# Shaping a minibinder for a Nudix hydrolase domain

The target is a Nudix hydrolase domain-containing protein from Streptomycetaceae. Its binding site is a largely nonpolar stretch of β-strands, dotted with charged side chains and flanked by loops from both ends of the chain.

Target sequence: MTTTGAVPAIAIRTCAAIIESDEICLIRRARPDGDQYSLPGGLLHPDEEVPVALARELKEELDLDVTALPDRPRLRWAQDQITTRPGRTGTFRRLHLIHLLAIPRHVRAALPTTEQDAEDVTSVVWVPLAQAARRHLYPAVGNALSELTEPTDPPSDVLLPPITDQTYTWR

Starting binder, 67 residues forming three helices: STNEELIAEANELKAQAKELGKTNSHPDAKQLLKVSAFASRKIWEGDMQTLQIGIPMMKPMLAQLAE

Co-folded model of the target and the binder:
């Protein structure tokens, strides 16, 4: 007899578009097929609340204390990921919870240039928002981010179209 | 969580969203109601894995609006 009454949990990745002076903070990783950029963030621990997870990840990765900021992170988008994964069968499933967070210049100036919790070579970089859609960005939120410089009417819904094998290339 | 537990949690959060929506005119309250409708559709369709998306979305949205 199997214990199949429970639905397998979807991994939840909380992350933030951290913005200062029309630039966005990204984590850059060199990959064989080119650089991958990601929003700072990470997976929730079991039973962990989303704001707690975001604060923990930003402190670990960037030495950024969210509780000391004038503005709090605000959930702006959620994006389901429903893809395959190279070398594996079945659906790879993850929910991305994407926050907006504005920080003052002096806070940005104090942030490190490398990811503090990384096992591989990474860098913390700032990219003009207008160029974010041209990066290989994880999650694939670049088009949504363009609204921050070229607003749409109506603005995008919180629930974005999902990331699929048609819209995302693994690196 | 069992399917019954997921449905119960989603319905509880939906009820909180509806109640908050009666007193809050912020545009984010409309977005919260859209997420609650999404969750209701997934319950109706029996898509329990996708239903898991609505729960972690509704919780922080409720917290943001309650401040």
């Amino acid at each position: 007899m199997t214990t199949t009454g429970a639905v397998p949990a979807i991994a939840i990745r909380t992350c933030a578009a951290i913005i200062e002076s029309d630039e966005i903070c990204l984590i850059r990783r060199a990959r064989p097929d080119g650089d991958q950029y990601s929003l700072p963030g990470g997976l929730l621990h079991p039973d962990e609340e989303v704001p707690v997870a975001l604060a923990r990840e930003l402190k670990e990765e960037l030495d950024l204390d969210v509780t000391a900021l004038p503005d709090r992170p605000r959930l702006r988008w959620a994006q389901d990921q429903i893809t395959t994964r190279p070398g594996r069968t079945g659906t790879f499933r993850r929910l991305h919870l994407i926050h907006l967070l504005a920080i003052p210049r002096h806070v940005r100036a104090a942030l490190p240039t490398t990811e503090q919790d990384a096992e591989d070579v990474t860098s913390v970089v700032w990219v003009p928002l207008a160029q974010a859609a041209r990066r290989h960005l994880y999650p694939a939120v670049g088009n949504a981010l363009s609204e921050l410089t070229e607003p749409t009417d109506p603005p995008s819904d919180v629930l974005l179209p999902p990331i699929t094998d048609q819209t995302y290339t693994w690196r | 969580s069992t399917n019954e537990e997921l449905i119960a949690e989603a319905n509880e959060l939906k009820a909180q969203a509806k109640e908050l929506g009666k007193t809050n005119s912020h545009p984010d309250a409309k977005q919260l109601l859209k997420v609650s409708a999404f969750a209701s559709r997934k319950i109706w369709e029996g898509d329990m894995q996708t239903l898991q998306i609505g729960i972690p979305m509704m919780k922080p949205m409720l917290a943001q609006l309650a401040e």

All structures here are computed, and every effect on binding is a prediction drawn from them, not a measurement. Each step makes substitutions in the incumbent, the best design so far. Target residues are always labelled as such; all others belong to the binder.

## Helices 2 and 3 against the target

Step 1. Give me a call on T2K, F38Y and M57F together: keep, cut, or indifferent?

Prediction: Cut; modelled binding worsens sharply. In the incumbent, Thr2 grazes target Gly5 and Ala6, Phe38 rests on target Leu159, and Met57 lies against target Ala78 and Leu159. The variant cannot be placed reliably. An added hydroxyl and a rigid ring may disturb this nonpolar patch, though no substitution is tested alone.

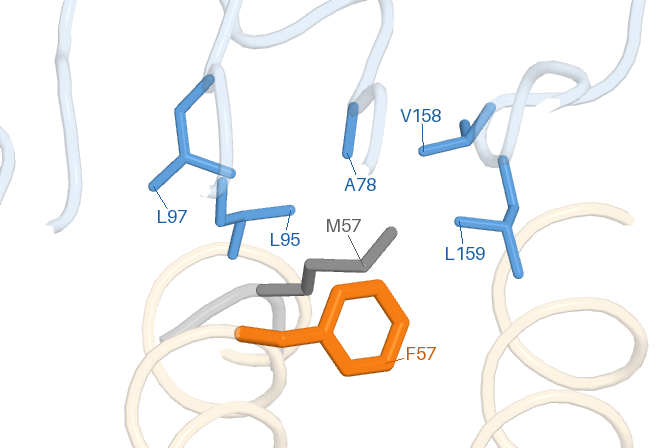
M57F overlaid on the incumbent's pose, with the old side chain gray, the new one orange and target residues, including Ala78 and Leu159, blue. Throughout, dashed lines are the polar contacts of just the one model drawn; the description keeps to bonds found in a majority of the models.

Step 2. Is the K34T, Q49E, M57Y variant worth synthesizing if my goal is tighter binding?

Prediction: No, it is expected to bind far worse. The incumbent's Lys34 forms a salt bridge with target Asp157, and Gln49 leans on target Ile10. No dependable complex emerges for the variant. Threonine cannot supply the charge, and tyrosine may crowd the space around position 57, but the blame cannot be divided.

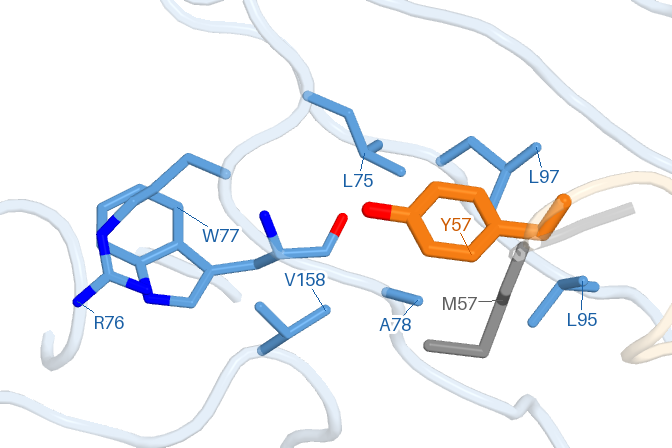
M57Y overlaid on the incumbent's pose, near target Ala78, Leu95 and Leu97.

Step 3. Any binding penalty from Q49K, I53V and M61L?

Prediction: Yes, a computed penalty. On helix 3, position 49 shifts from target Ile10 to Pro8, and position 61 from target Val158 to Leu75. Ile53 reaches target Asp80 and Leu95, whereas the shorter valine retains only the leucine. Looser packing is a plausible cause, although any of the three could contribute.

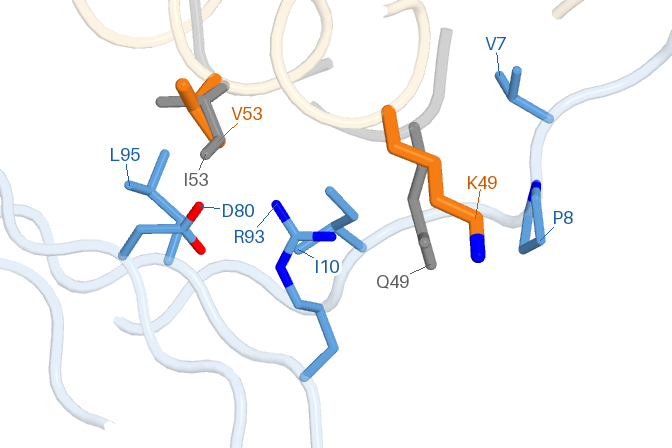
I53V and Q49K beside target Pro8, Ile10, Asp80 and Leu95.

## The binder's amino end and helix 2

Step 4. Does N3P give this binder better predicted affinity than the incumbent has?

Prediction: No, much poorer modelled affinity. Asn3, at the start of helix 1, only brushes target Val7, yet the proline variant has no trustworthy placement. So faint a contact explains little; proline may instead redirect the neighboring backbone.

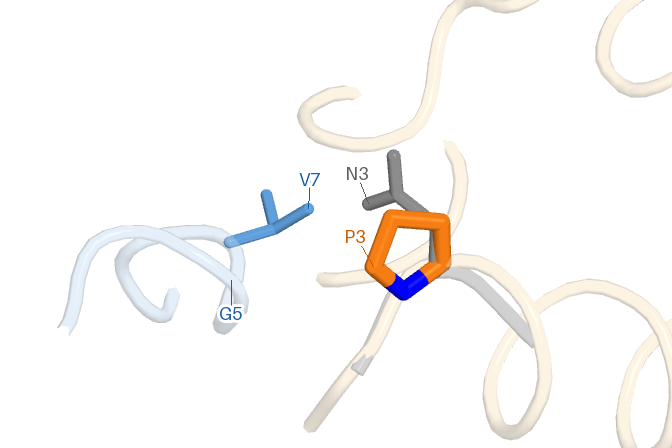
N3P overlaid on the incumbent's pose, near target Gly5 and Val7.

Step 5. What is the call on Q31F: keep, cut, or indifferent?

Prediction: Cut; expected binding falls steeply. Gln31 on helix 2 nestles against target Asp157 and Val158, hydrogen bonding to the former and to the backbone of the latter. Phenylalanine's ring can make neither bond, which may be why the variant finds no convincing fit.

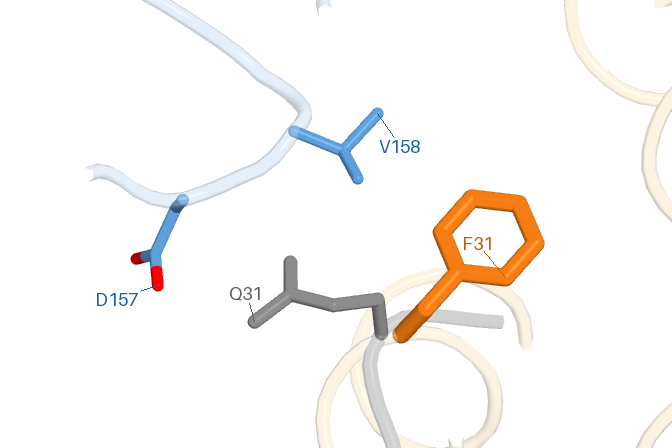
Q31F overlaid on the incumbent's pose, near target Asp157 and Val158.

Step 6. For tighter binding, is the L6V, D28F, M48E variant worth making?

Prediction: No, it is expected to bind much more weakly. Leu6 and Met48 both press on target Val7 in the incumbent, while Asp28 skims target Arg74. The variant's contacts are uncertain. Shortening one nonpolar partner of that valine and charging the other could spoil its shelter, though D28F may also matter.

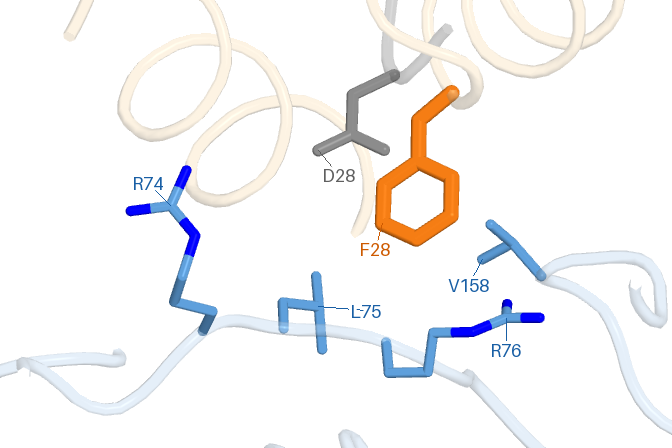
D28F beside target Arg74, Leu75, Arg76 and Val158.

## Along helix 3

Step 7. Do M48R, Q49Y and Q64R carry a binding penalty?

Prediction: Yes, a heavy one in the model. Met48 and Gln49 cover target Val7 and Ile10, respectively. Farther along, Gln64 lies against target Arg74 and Leu75 and hydrogen bonds to that leucine's backbone. The variant has no reliable arrangement. Charge beside a valine, or repulsion from target Arg74, might contribute.

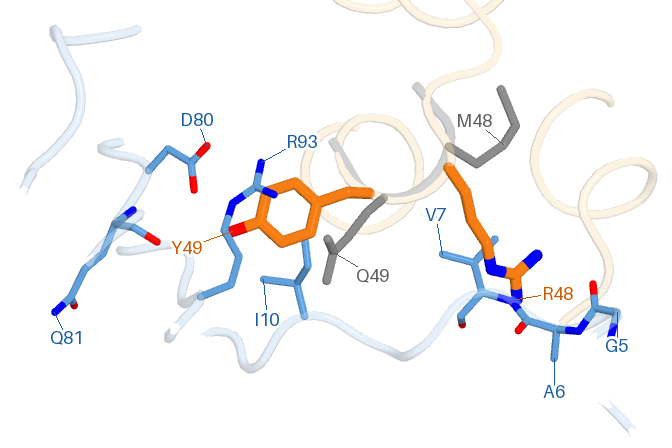
Q49Y and M48R overlaid on the incumbent's pose, near target Val7, Ile10 and Arg93.

Step 8. Does I53S improve on the incumbent's predicted affinity?

Prediction: No, computed affinity is far poorer. Ile53 sits against target Asp80 and Leu95 on the strands, and with serine the binder's placement becomes doubtful. Together with the milder loss in the valine-containing variant of step 3, this suggests that the position needs nonpolar bulk.

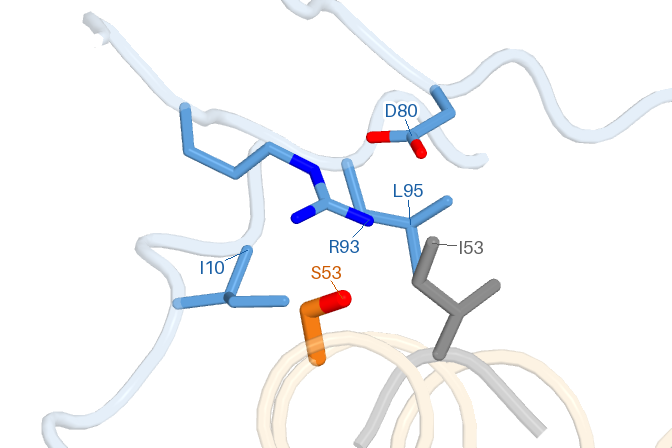
I53S overlaid on the incumbent's pose, near target Ile10, Asp80 and Leu95.

Step 9. Give me a call on M57H: keep, cut, or indifferent?

Prediction: Cut; modelled binding is much worse. Flexible Met57 fits against target Ala78 and Leu159, but histidine yields no credible complex. This substitution stands alone, and it echoes the phenylalanine and tyrosine variants: rings seem poorly suited here, and histidine adds polarity too.

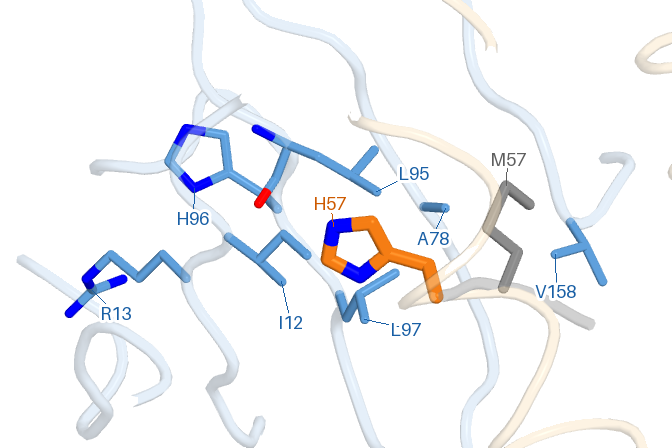
M57H overlaid on the incumbent's pose, near target Ala78, Leu95 and Leu97.

Step 10. Is the N3V, K34S, Q49R variant worth synthesizing for tighter binding?

Prediction: No, expected binding is far weaker. The new contacts cannot be read with confidence. Serine cannot replace the Lys34 salt bridge to target Asp157, recalling step 2, but the changes beside target Val7 at position 3 and target Ile10 at position 49 leave the cause open.

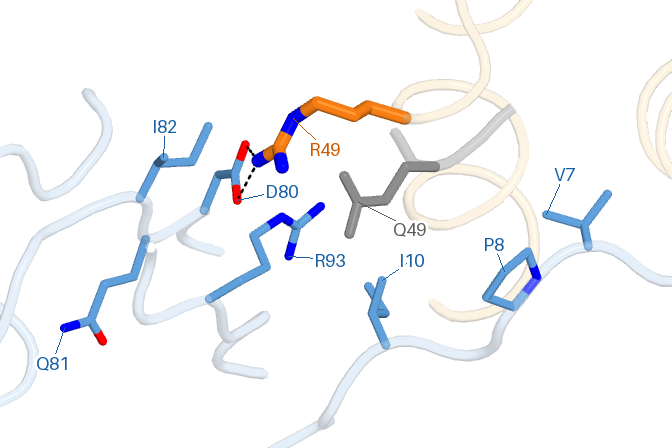
Q49R beside target Pro8, Ile10, Asp80 and Arg93.

Step 11. Any binding penalty from M48F?

Prediction: Yes, a large computed penalty. Met48 rests on target Val7, and the phenylalanine variant lacks a well-defined position on the target. Being nonpolar is apparently insufficient; methionine's slim, bendable shape may be what fits.

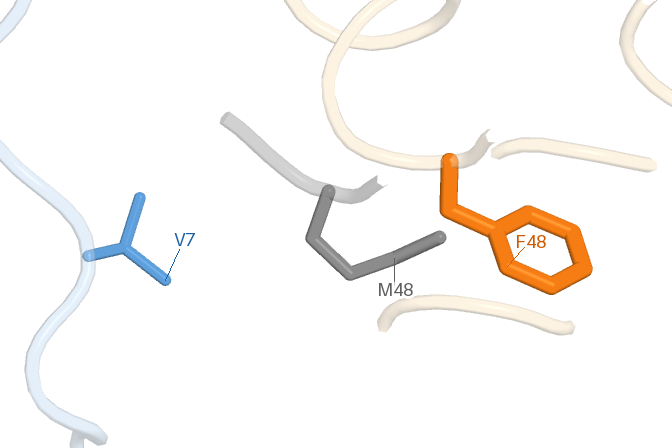
M48F beside target Val7.

Step 12. Does Q64I offer better predicted affinity than the incumbent?

Prediction: No, far poorer modelled affinity. The Gln64 amide hydrogen bonds to the backbone of target Leu75, which isoleucine's side chain cannot do. The variant's docking is uncertain, as with arginine in step 7, so a neutral polar group of this reach may matter.

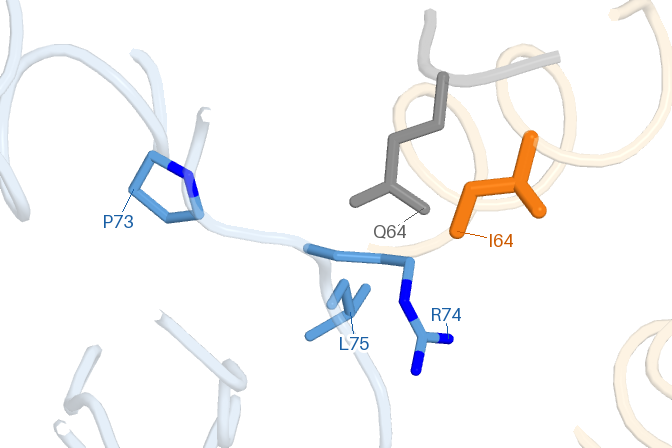
Q64I beside target Pro73, Arg74 and Leu75.

## The rim of the interface

Step 13. Keep, cut, or indifferent on D28N?

Prediction: Cut; computed binding drops greatly. Asp28 on helix 2 makes only glancing contact with target Arg74, yet its neutral counterpart leaves the complex unresolved. The contacts do not explain a loss this large, although longer-range charge attraction could play a part.

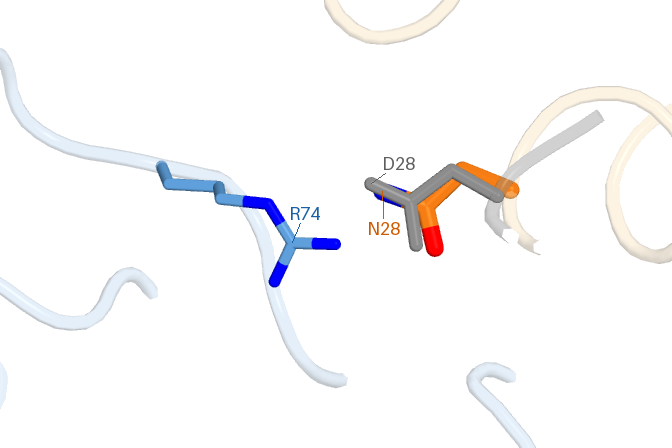
D28N overlaid on the incumbent's pose, near target Arg74.

Step 14. If I want tighter binding, is S1F worth synthesizing?

Prediction: No, it is expected to bind far worse. Ser1 makes a backbone-to-backbone hydrogen bond with target Val7, and the variant has no secure placement. Phenylalanine could in principle keep that bond, so the reason is unclear.

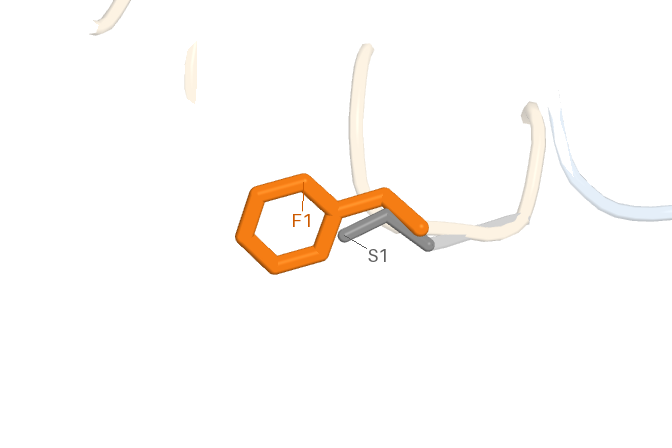
S1F overlaid on the incumbent's pose, with no target residue close enough to draw.

## The middle of helix 3 and positions beyond the contact surface

Step 15. Any binding penalty from P56T?

Prediction: None; it is a large predicted bonus, and this variant becomes the incumbent. Pro56 touches target Ile12, whereas Thr56 settles against target Leu95 and Leu97. Nearby, Gln49 gains packing and a hydrogen bond to the backbone of target Pro8. Ile53 picks up target Ile10, while Gln52 loses both its packing and its hydrogen bond there.

Proline lacks the backbone NH that a helix uses for hydrogen bonding. Threonine restores it and offers a methyl group to the leucines, so the gain may reflect a better-seated helix as well as local packing.

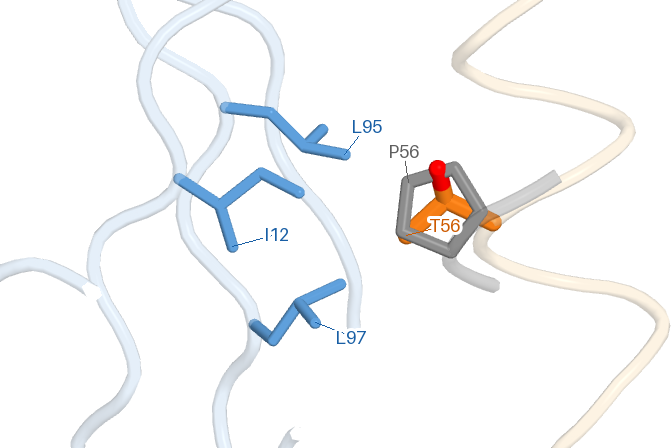
P56T beside target Ile12, Leu95 and Leu97.

Step 16. Do Q52W, P60W and Q64K give better predicted affinity than the Thr56 incumbent has?

Prediction: No, much poorer computed affinity. Gln52 hydrogen bonds to the backbone of target Pro8, while Pro60 and Gln64 both engage target Leu75. The variant cannot be docked with confidence. Two tryptophans may be too bulky, and lysine replaces the amide implicated in step 12, but their effects are not separated.

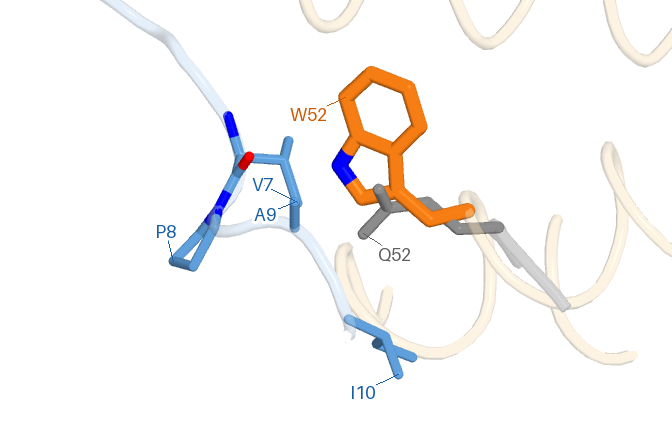
Q52W overlaid on the incumbent's pose, near target Val7, Pro8, Ala9 and Ile10.

Step 17. Give me a call on H26S: keep, cut, or indifferent?

Prediction: Cut; modelled binding worsens greatly. Neither histidine nor serine at this loop position touches the target consistently. Elsewhere, Gln31 loses its hydrogen bond to target Asp157, Gln49 its packing against target Pro8, and Ile53 its contact with target Ile10. Asp28 gains a salt bridge to target Arg74, and Glu67 meets target Arg72. The effect appears indirect, perhaps through a shift in how the binder sits.

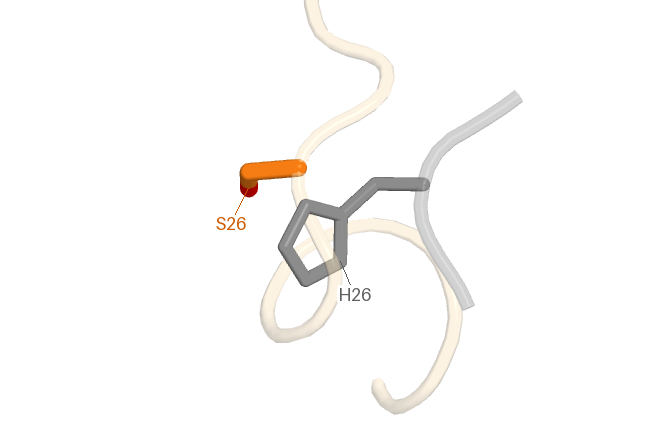
H26S, with no target residue close enough to draw.

Step 18. Is the H26S, M57L, P60I variant worth synthesizing if my goal is tighter binding?

Prediction: Yes, likely worth it; computed binding improves, and all three substitutions join P56T in the incumbent. Leu57 keeps target Ala78 and Leu159 but gives up the contact Met57 has with target Val158 in the Thr56 design. Ile60 retains proline's contact with target Leu75 and adds target Leu97. Ser26 still has no lasting contact.

Replacing another helical proline with a larger nonpolar side chain plausibly helps, but P60I is not isolated from M57L. Since H26S alone is strongly unfavorable, its presence here is no evidence of benefit.

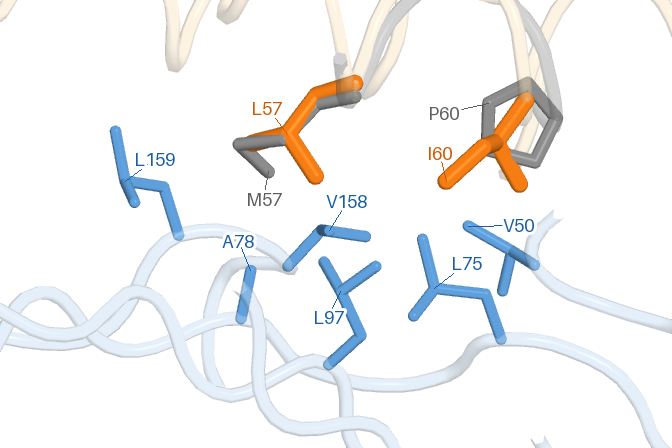
M57L and P60I beside target Leu75, Ala78, Leu97 and Leu159.

Step 19. Any binding penalty from N11E?

Prediction: None to speak of, and no bonus either; modelled binding is about the same. Neither Asn11 nor Glu11 on helix 1 holds a contact with the target, which probably explains the indifference. The incumbent keeps Asn11.

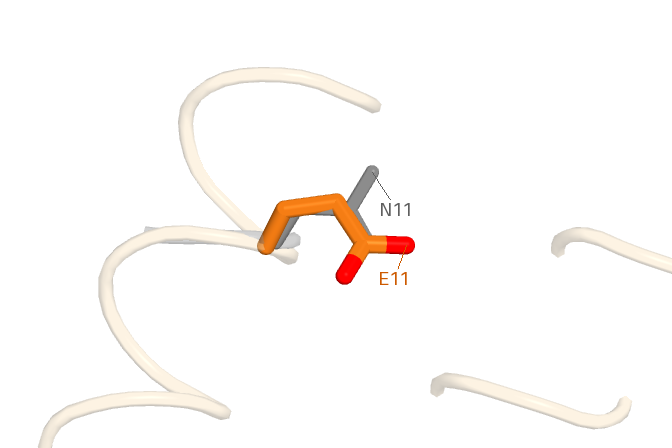
N11E, with no target residue close enough to draw.

## The whole interface

The best design comes from step 18 and carries H26S, P56T, M57L and P60I. It is predicted to bind far better than the start, with a confidently modelled interface.

Final sequence: STNEELIAEANELKAQAKELGKTNSSPDAKQLLKVSAFASRKIWEGDMQTLQIGITLMKIMLAQLAE

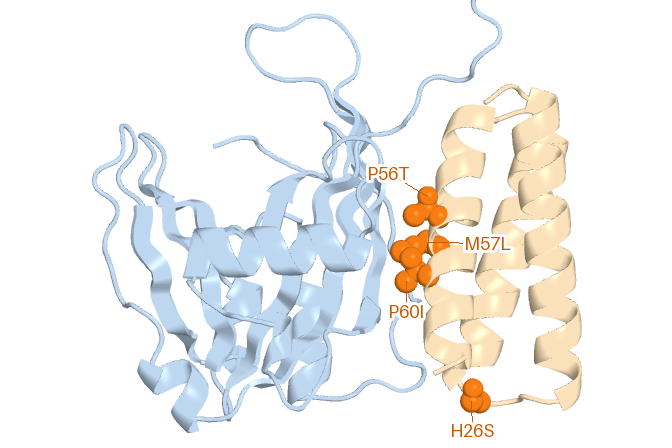
The final complex, with the target pale blue, the binder pale orange and the side chains changed by H26S, P56T, M57L and P60I as orange spheres.

The predictions favor a helix 3 free of its two prolines, laying moderately sized side chains across the target's strands. Ile53 covers target Ile10, Asp80 and Leu95; Thr56 meets target Leu95; Leu57 fits against target Ala78 and Leu159; and Ile60 spans target Leu75 and Leu97. Nonpolar contacts continue onto the loops, with Leu6 and Met48 on target Val7, Phe38 on target Leu159 and Met61 on target Val158.

Around this core, the favored design keeps polar partners. Gln31 and Lys34 engage target Asp157, and Gln49 and Thr50 hydrogen bond to target Arg93. Ser1, Gln31, Gln49, Gln52 and Gln64 bond to the target's backbone, while Glu67 pairs with target Arg72 and Arg74.

The predictions argue against rings at 48 or 57, a small polar residue at 53, and nonpolar replacements for Gln31 or Gln64. They also favor leaving Ser1, Asn3 and Asp28 alone, however little their side chains appear to touch.